Client: The target is 5-hydroxyisourate hydrolase from Candidatus Pelagibacterales: MSNGYLTTHVLDIYNGTPGKGIKGEIYIIENNKKNKIKEFNLNNEGRSESPILNKEEFRIGKYELVFYCGEYFKKFTNIKEPFFIDDVIIRFGINDTDQHYHVPLLVSPWSYSTYRGS

The starting antibody Fv, numbered sequentially along each chain, is: VH: QVQLPESGPRLVKPSETLSLTCSVSGESIGKSYSLLTWIRQHPGKGLEWIGNILGPTMTHYSPSLKTRLTISIDTSKNQFYLRLNSATAADTAVYYCARAPLFRLPGNKYVFIMDVWGQGTTVTVSS VL: DIVMTQSPLSLPVTPGEPASISCRSSQSLLHSNGLTYLDWYLQKPGQSPQLLIYLASNRFSGVPDRFSGSGSGTYFTLKISRVEAEDVGVYYCMQSLQLPHTFGQGTKVEIK

This is the structural model for those sequences.
């Protein structure tokens, strides 16, 4: 059966801390429509407490992660709104159900970086 | 260990583009959380920060150079680049690349610390 | 831009004696996260800069313990408890709190 799973790690590089409490959502993209799978909140380390996708949810397909960084930065900065980087949306593909997929996010109010991590 | 040799033409004519390459060895820049940085030093002067890049899209440029400056990365070649358009004699300097990895500190803090520099390359802008 | 001002700009020393270099910033380098974004570098003759001290007071790996950094807010000091001949070169402070990152003018330490 599947040995793969999906994880994330969000770092607030403006403050130099994990993205504690950032809200996220994950969608699957089917027939050009996005369908929400679940919502999650990042813990004290900027991670989800468990893999974002369980074994039944972890399948080949196109996905979209949404991180609500705007409301987070509103709480943790004095920068004039709206932020240049507000919410962050990452669309990606899973094509192997036996792999670990890790989607890190380095984010500030002015830019972000993501890649397939390990 | 990690090394960052700079390369490129040592002589650039005025109005042409100054182009430098930093070749990184000892780590993969496509998989690390390092700010990749350019710094220069004019003859007989101190250090001037030029700009940096984190991943393919997060770039920061010195305001004095911003309109002429591009920093880019090629993770497949493990290299990053400096392009400075419309060069003048004032751009004559030793150019350094450096990296600032993301260090985890006590108290769950993260900071970029510039710990490794290249050897520097002298670029002269002259007719 | 945060202006970094070093003093003295030239520091002749006798080996075995202490040395002290100061660095002032035009505004506080203390971040709300509790860290102070001030680093010290040494550029030995003919070499590229090397990191000595990060975050005001932390010695980088491999740096001799005769080097120490202190200070907070807008005033910082690098001390060498007993200068050795290999310590000659130009010392720079740098702030990384705000973009653009800025260096002091440098302090040239040389044997008198």
């Amino acid at each position: 059966m599947s040995n793969g799973y999906l994880t994330t790690h969000v770092l607030d590089i403006y403050n130099g801390t994990p993205g504690k409490g950032i809200k996220g959502e994950i969608y699957i993209i089917e027939n050009n429509k996005k369908n929400k799978i679940k919502e999650f909140n990042l813990n004290n380390e900027g991670r989800s407490e468990s893999p974002i996708l369980n074994k039944e949810e972890f399948r080949i397909g196109k996905y979209e992660l949404v991180f609500y960084c705007g409301e987070y930065f509103k709480k943790f900065t004095n920068i004039k709104e709206p932020f240049f980087i507000d919410d962050v949306i990452i669309r990606f593909g899973i094509n192997d159900t036996d792999q670990h997929y890790h989607v890190p996010l380095l984010v500030s109010p002015w830019s972000y970086s993501t890649y397939r991590g390990s | 260990q990690v090394q960052l040799p700079e390369s490129g033409p040592r002589l650039v004519k005025p109005s042409e583009t100054l182009s430098l390459t930093c070749s990184v060895s000892g780590e993969s820049i496509g998989k690390s959380y390092s700010l990749l940085t350019w710094i220069r030093q004019h003859p007989g002067k101190g250090l001037e920060w030029i700009g940096n890049i984190l991943g393919p899209t997060m770039t920061h440029y010195s305001p004095s150079l911003k309109t002429r400056l591009t920093i880019s990365i090629d993770t497949s070649k493990n290299q990053f680049y400096l392009r400075l358009n419309s060069a003048t004699a004032a751009d004559t300097a030793v150019y350094y690349c450096a990296r600032a990895p993301l260090f985890r500190l006590p108290g769950n803090k993260y900071v970029f610390i510039m710990d490794v520099w290249g050897q520097g390359t002298t670029v002269t802008v002259s007719s | 831009d945060i202006v970094m001002t070093q003093s003295p700009l030239s520091l002749p020393v006798t080996p075995g004696e202490p040395a002290s270099i100061s660095c002032r910033s035009s505004q506080s380098l203390l971040h709300s996260n509790g860290l102070t974004y001030l680093d010290w570098y040494l550029q030995k003759p003919g070499q590229s800069p090397q990191l000595l001290i990060y975050l005001a007071s932390n010695r980088f790996s491999g740096v001799p313990d005769r080097f120490s950094g202190s200070g907070s807010g807008t005033y910082f000091t690098l001390k060498i408890s007993r200068v050795e001949a290999e310590d000659v070169g130009v010392y720079y402070c740098m702030q990384s709190l705000q973009l653009p990152h800025t260096f002091g003018q440098g302090t040239k330490v040389e044997i008198k």

Consultant: All structures and binding changes here are computed predictions, unconfirmed by measurement.

Client: True or false: heavy Y33N/Y110L and the starting design bind about equally.

Consultant: False; the variant is predicted to bind worse. Heavy Tyr33, in CDR-H1, lies against the target's Leu11, Pro104, Leu106 and Tyr115, hydrogen bonding to the last. Heavy Tyr110, in CDR-H3, covers the target's Leu11, Thr17 and Pro18 and pairs backbones with Gly16. The variant has no reliable pose, perhaps because smaller side chains leave this largely nonpolar surface uncovered.

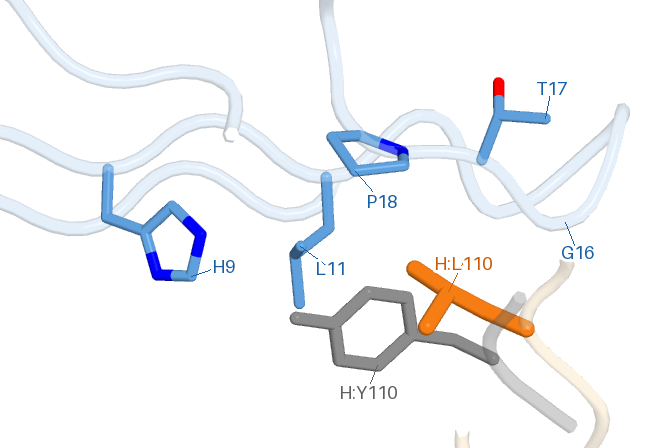
Heavy Y110L near the target's Leu11, Gly16 and Pro18, with the old side chain gray, the new orange and target residues blue. These views use one predicted model apiece and draw its polar contacts as dashes; the text follows the consensus of the predictions, so the two can differ.

Client: What is the expected outcome of heavy P56Y/N108K?

Consultant: Likely impaired binding, so the starting design stays. Heavy Pro56 has no steady contact, but heavy Asn108 rests on the target's Pro18 and hydrogen bonds to the Asn44 backbone. A long lysine may miss that bond, though the new placement is uncertain.

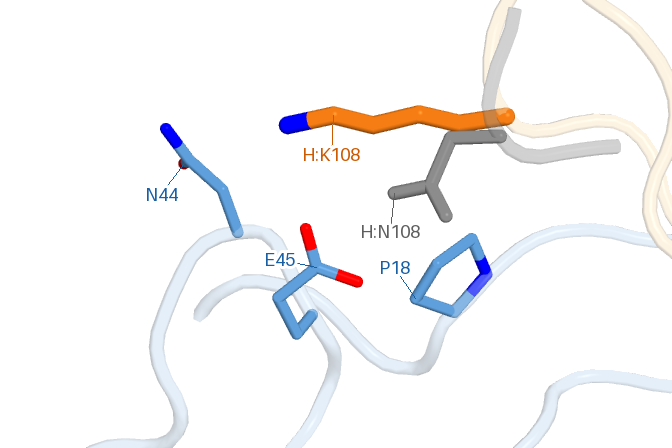
Heavy N108K near the target's Pro18, Asn44 and Glu45.

Client: With heavy Y33W/L102F/K109R, would the complex be more or less stable?

Consultant: More stable, by prediction, and this becomes the working design. Heavy Trp33 gives up the hydrogen bond to the target's Tyr115 but keeps the packing and adds Leu105. In CDR-H3, Leu102 only grazed the target's Leu11, whereas Phe102 meets Leu11, Ile13 and Leu106. Heavy Arg109 lies against the target's Thr17, where lysine just brushed Gly16. Light His31 and Asn33 also settle against the target's Tyr14 and Asn15. Larger rings plausibly cover the hydrophobic patch better, but no change is tested alone.

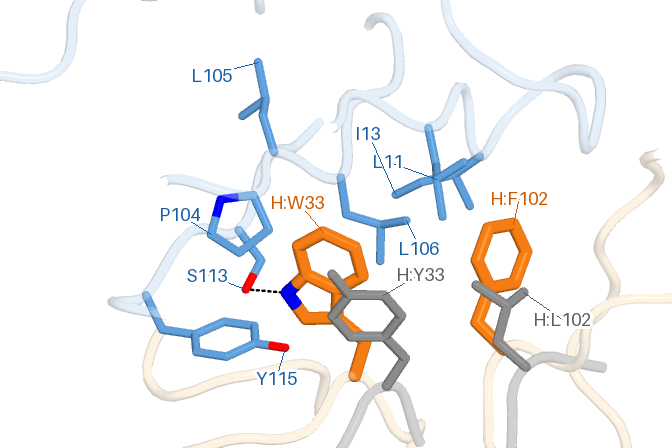
Heavy Y33W/L102F beside the target's Leu11, Ile13, Leu105, Leu106 and Tyr115.

Client: Does heavy W33L/Y110V strengthen binding?

Consultant: No, predicted binding gets much weaker, with no dependable pose. Both replaced rings touch the target's Leu11 from different loops. Leucine and valine remain hydrophobic, so ring size and shape probably matter too.

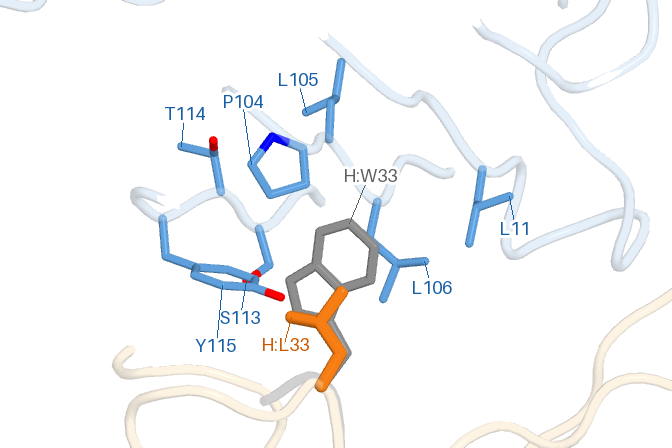
Heavy W33L, overlaid on the earlier pose, near the target's Leu11, Pro104 and Leu106.

Client: Does heavy G30S/L54Y/M58F/Y110K retain less affinity than the working design?

Consultant: Yes, far less is predicted. Heavy Gly30 skims the target's Tyr115, while Leu54 and Met58 in CDR-H2 touch its Leu106 and Ser111. New rings might crowd that edge, and lysine at heavy 110 would bring charge toward the target's Leu11. Without a trustworthy pose, these remain guesses.

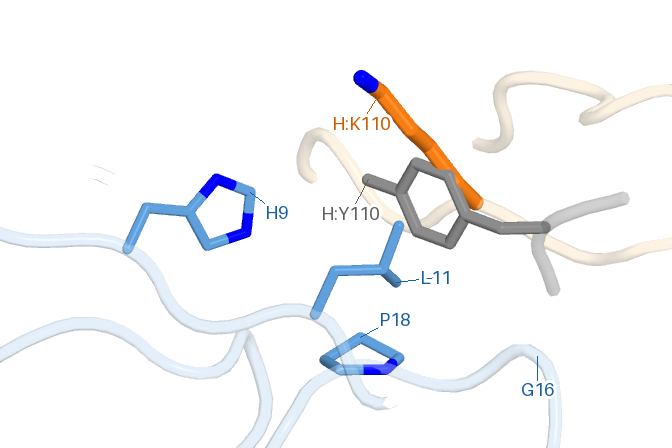
Heavy Y110K near the target's His9, Leu11, Gly16 and Pro18.

Client: Heavy L54I/F102Y/F112Y binds about as well as the working design: true or false?

Consultant: False; it is modelled as binding far worse, and its position is unresolved. Heavy Phe102 and Phe112 both contact the target's Ile13. Tyrosine adds hydroxyls that may find no partner there, while isoleucine reshapes the side chain facing the target's Leu106.

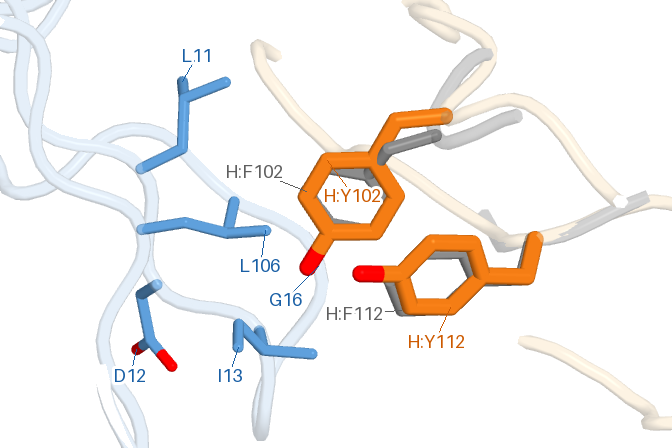
Heavy F102Y/F112Y, overlaid on the earlier pose, near the target's Leu11, Ile13 and Leu106.

Client: What should I expect from heavy G30V/R109Q/Y110T with light S32D?

Consultant: Binding is likely severely impaired, and no clear pose emerges. Heavy Arg109 and Tyr110 line the target's Gly16 to Pro18 stretch, which shorter side chains may cover poorly. Heavy Gly30 and light Ser32 have little or no contact to lose.

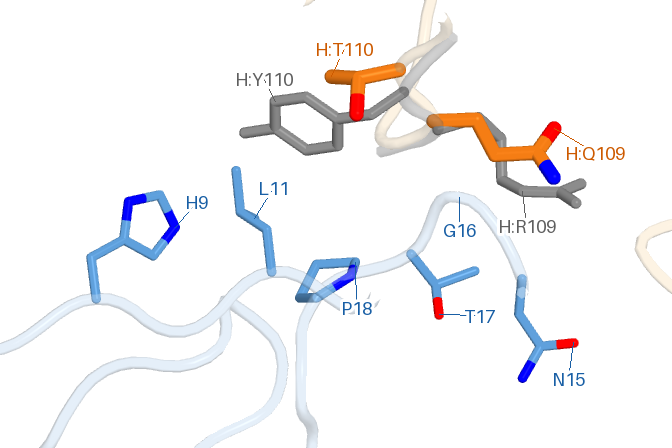
Heavy R109Q/Y110T, overlaid on the earlier pose, near the target's Gly16, Thr17 and Pro18.

Client: Would heavy K31R/W33G/Y110R make the complex more or less stable?

Consultant: Much less stable in the prediction, with no settled arrangement. Heavy Lys31 only brushes the target's Tyr115. Losing the rings probably matters more: glycine leaves nothing to cover the target's Pro104 to Leu106, and arginine is a charged, flexible substitute beside Leu11.

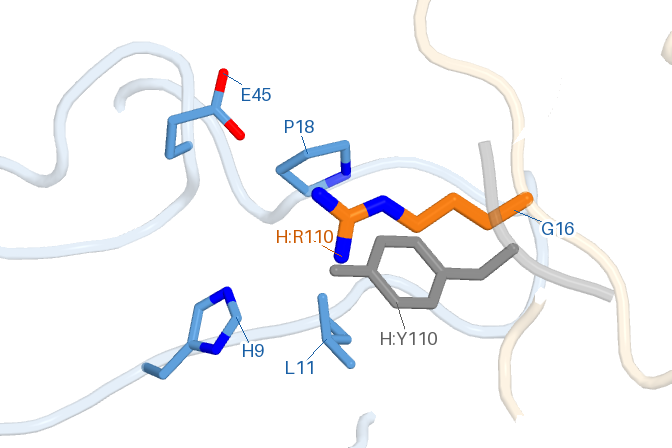
Heavy Y110R near the target's Leu11, Pro18 and Glu45.

Client: Is binding strengthened by heavy M58S/F102V/Y110L?

Consultant: No, it is expected to weaken sharply. Every side chain shrinks, presumably withdrawing packing from the target's Ser111, Ile13, Leu11 and Pro18, though the model cannot place the variant reliably.

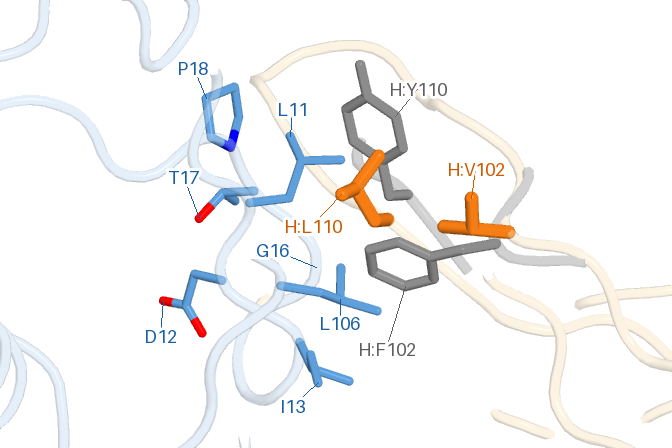
Heavy F102V/Y110L, overlaid on the earlier pose, near the target's Leu11, Ile13 and Pro18.

Client: Does heavy L54V/F102W with light S32Q/N33L retain less affinity?

Consultant: Yes, much less by computation, and its pose is uncertain. Tryptophan may be too bulky for heavy Phe102's spot, and valine may fall short of the target's Leu106. Light Ser32 has no steady contact, but light Asn33, in CDR-L1, hydrogen bonds to the target's Asn15 backbone, which a leucine side chain cannot do.

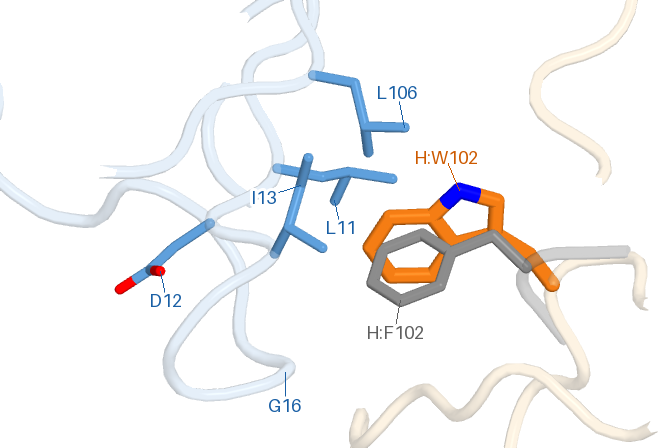
Heavy F102W, overlaid on the earlier pose, near the target's Leu11, Ile13 and Leu106.

Client: True or false: heavy G30E/W33F/F112M with light S32A binds about as well as the working design.

Consultant: False; predicted binding is far worse, without a credible pose. Phenylalanine at heavy 33 offers less surface than tryptophan and lacks the original tyrosine's hydroxyl. Heavy 112 also loses its ring against the target's Ile13. Either could contribute, as could the changes at the fringe.

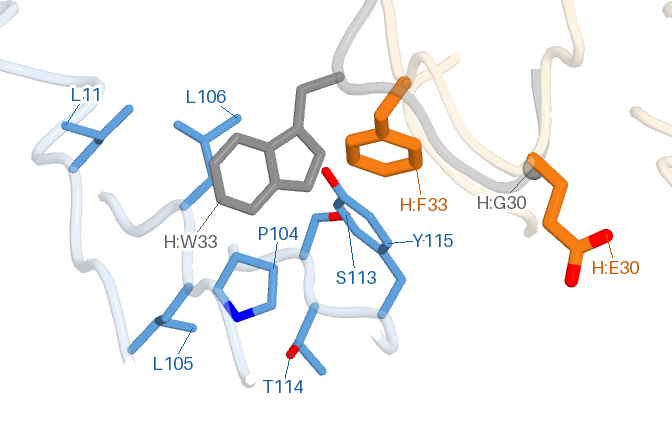
Heavy G30E/W33F, overlaid on the earlier pose, near the target's Leu11, Leu106 and Tyr115.

Client: What is the outlook for heavy F102Y/Y110R?

Consultant: Likely greatly impaired binding. Both original rings meet the target's Leu11, so adding a hydroxyl and a charge may spoil a nonpolar contact. The variant cannot be placed with confidence, and neither change can be singled out.

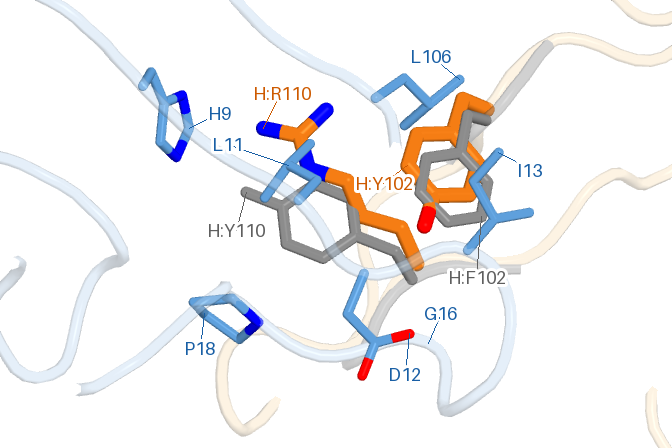
Heavy F102Y/Y110R, overlaid on the earlier pose, near the target's Leu11, Ile13 and Pro18.

Client: With heavy L36W/T57N and light S32P/H101A, is the complex more or less stable?

Consultant: It is predicted to be more stable and becomes the working design. None of the original residues steadily contacts the target, and among the replacements only light Pro32 grazes it, at Tyr14. Heavy Arg109 gains a hydrogen bond to the target's Gly16 backbone, while heavy Phe112 loses its packing on Ile13. The contacts do not clearly explain the gain; loop shape may contribute.

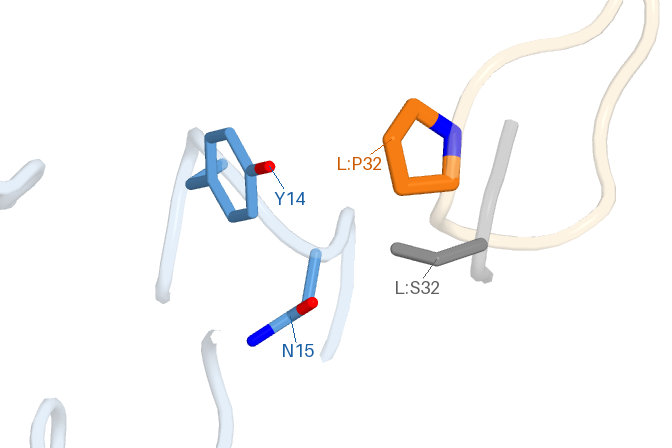
Light S32P beside the target's Tyr14 and Asn15.

Client: Does heavy G30E/L54I/R109I with light H31R strengthen binding?

Consultant: No, modelled binding gets weaker, despite new contacts in a shifted pose. Light Arg31 keeps histidine's packing on the target's Tyr14 and adds hydrogen bonds to Tyr14 and Asn15. Heavy Ile54 packs against the target's Ile13 and Leu106 more fully than leucine did, while heavy Glu30 makes no steady contact.

However, heavy Ile109 loses arginine's hold on the target's Asn15 and Gly16 backbone and on Thr17. Heavy Trp33 reaches the target's His9 but leaves Leu105 and Tyr115, and heavy Phe102 leaves Leu106. Those losses seem to outweigh the gains.

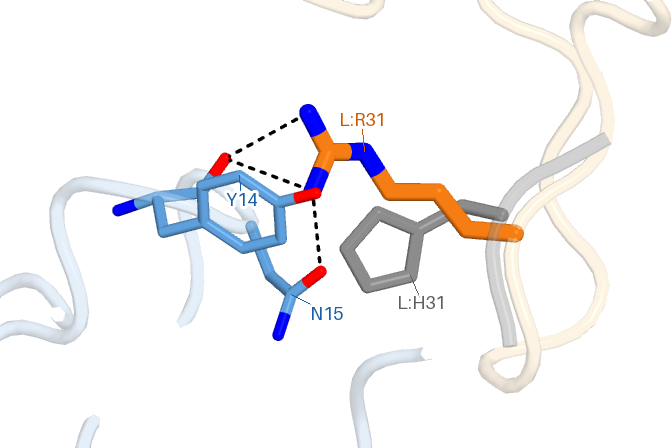
Light H31R beside the target's Tyr14 and Asn15, with the old binder overlaid on the new pose.

Client: Does heavy G55N with light L35F retain less affinity?

Consultant: No, it is predicted to hold more, and both changes join the working design. Heavy Gly55 in CDR-H2 had no steady contact, whereas asparagine's amide hydrogen bonds to the target's Ser113. That bond is a plausible cause, though light 35, without steady contact before or after, could act indirectly.

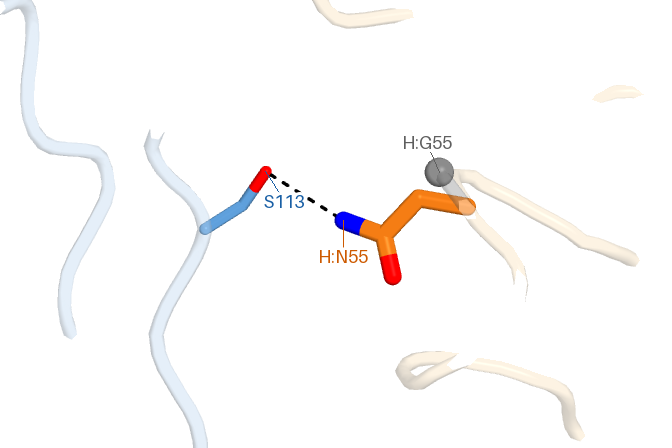
Heavy G55N beside the target's Ser113.

Client: Heavy K31I/S32M/M58S/N108V and the working design bind about equally: true or false?

Consultant: False; the variant is expected to bind far worse, with no convincing pose. Heavy Lys31 and Ser32 merely skim the target's Tyr115. Serine probably cannot match heavy Met58's packing on the target's Ser111 and Tyr112, and valine lacks heavy Asn108's amide for bonding to the target's Asn44 backbone.

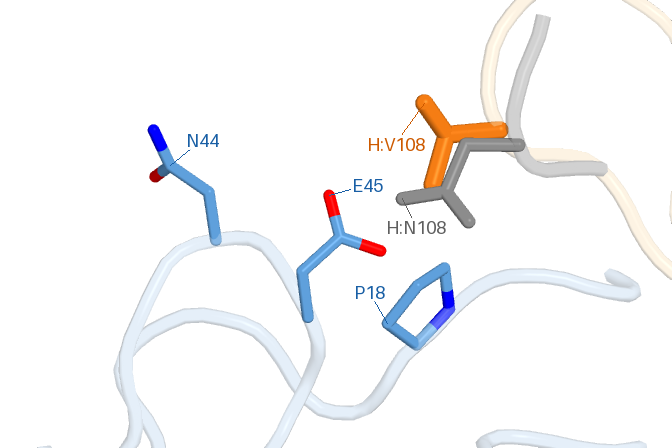
Heavy N108V near the target's Pro18, Asn44 and Glu45.

Client: Which design comes out best overall?

Consultant: The one carrying heavy Y33W/L36W/G55N/T57N/L102F/K109R and light S32P/L35F/H101A. It is predicted to bind far better than the start, with a confidently modelled interface.

Its sequence is: VH: QVQLPESGPRLVKPSETLSLTCSVSGESIGKSWSLWTWIRQHPGKGLEWIGNILNPNMTHYSPSLKTRLTISIDTSKNQFYLRLNSATAADTAVYYCARAPFFRLPGNRYVFIMDVWGQGTTVTVSS VL: DIVMTQSPLSLPVTPGEPASISCRSSQSLLHPNGFTYLDWYLQKPGQSPQLLIYLASNRFSGVPDRFSGSGSGTYFTLKISRVEAEDVGVYYCMQSLQLPATFGQGTKVEIK

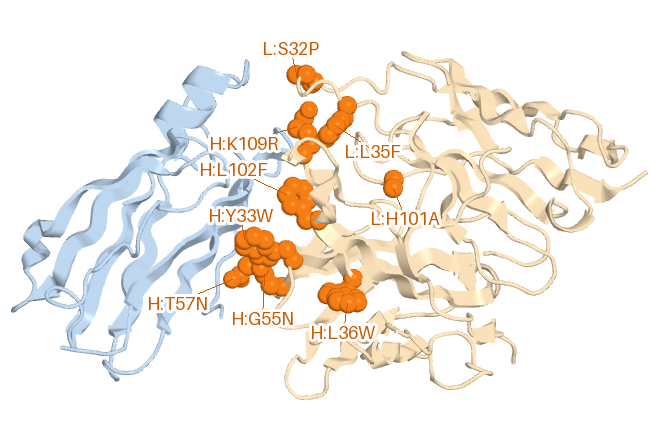
The final complex, with the target pale blue, the binder pale orange and side chains differing from the start as orange spheres.

Client: What does this target want from a binder?

Consultant: The predictions favor aromatic cover around the target's Leu11: tryptophan at heavy 33 reaching Pro104 to Leu106 and Tyr115, phenylalanine at heavy 102 meeting Ile13 and Leu106, and tyrosine at heavy 110 over Gly16 to Pro18.

Around that core, they favor hydrogen bonds to the target's backbone from heavy Asn108, heavy Arg109 and light Asn33. Heavy Asn55 bonds to the target's Ser113, and heavy Arg104, never varied, forms a salt bridge with Glu45. Heavy Met58 and light His31 supply packing at the target's Tyr112 and Tyr14.

They disfavor replacing the core rings with small or charged side chains, putting tyrosine or tryptophan at heavy 102, and trading core packing for peripheral bonds. Every variant combines changes, so each individual preference remains an inference.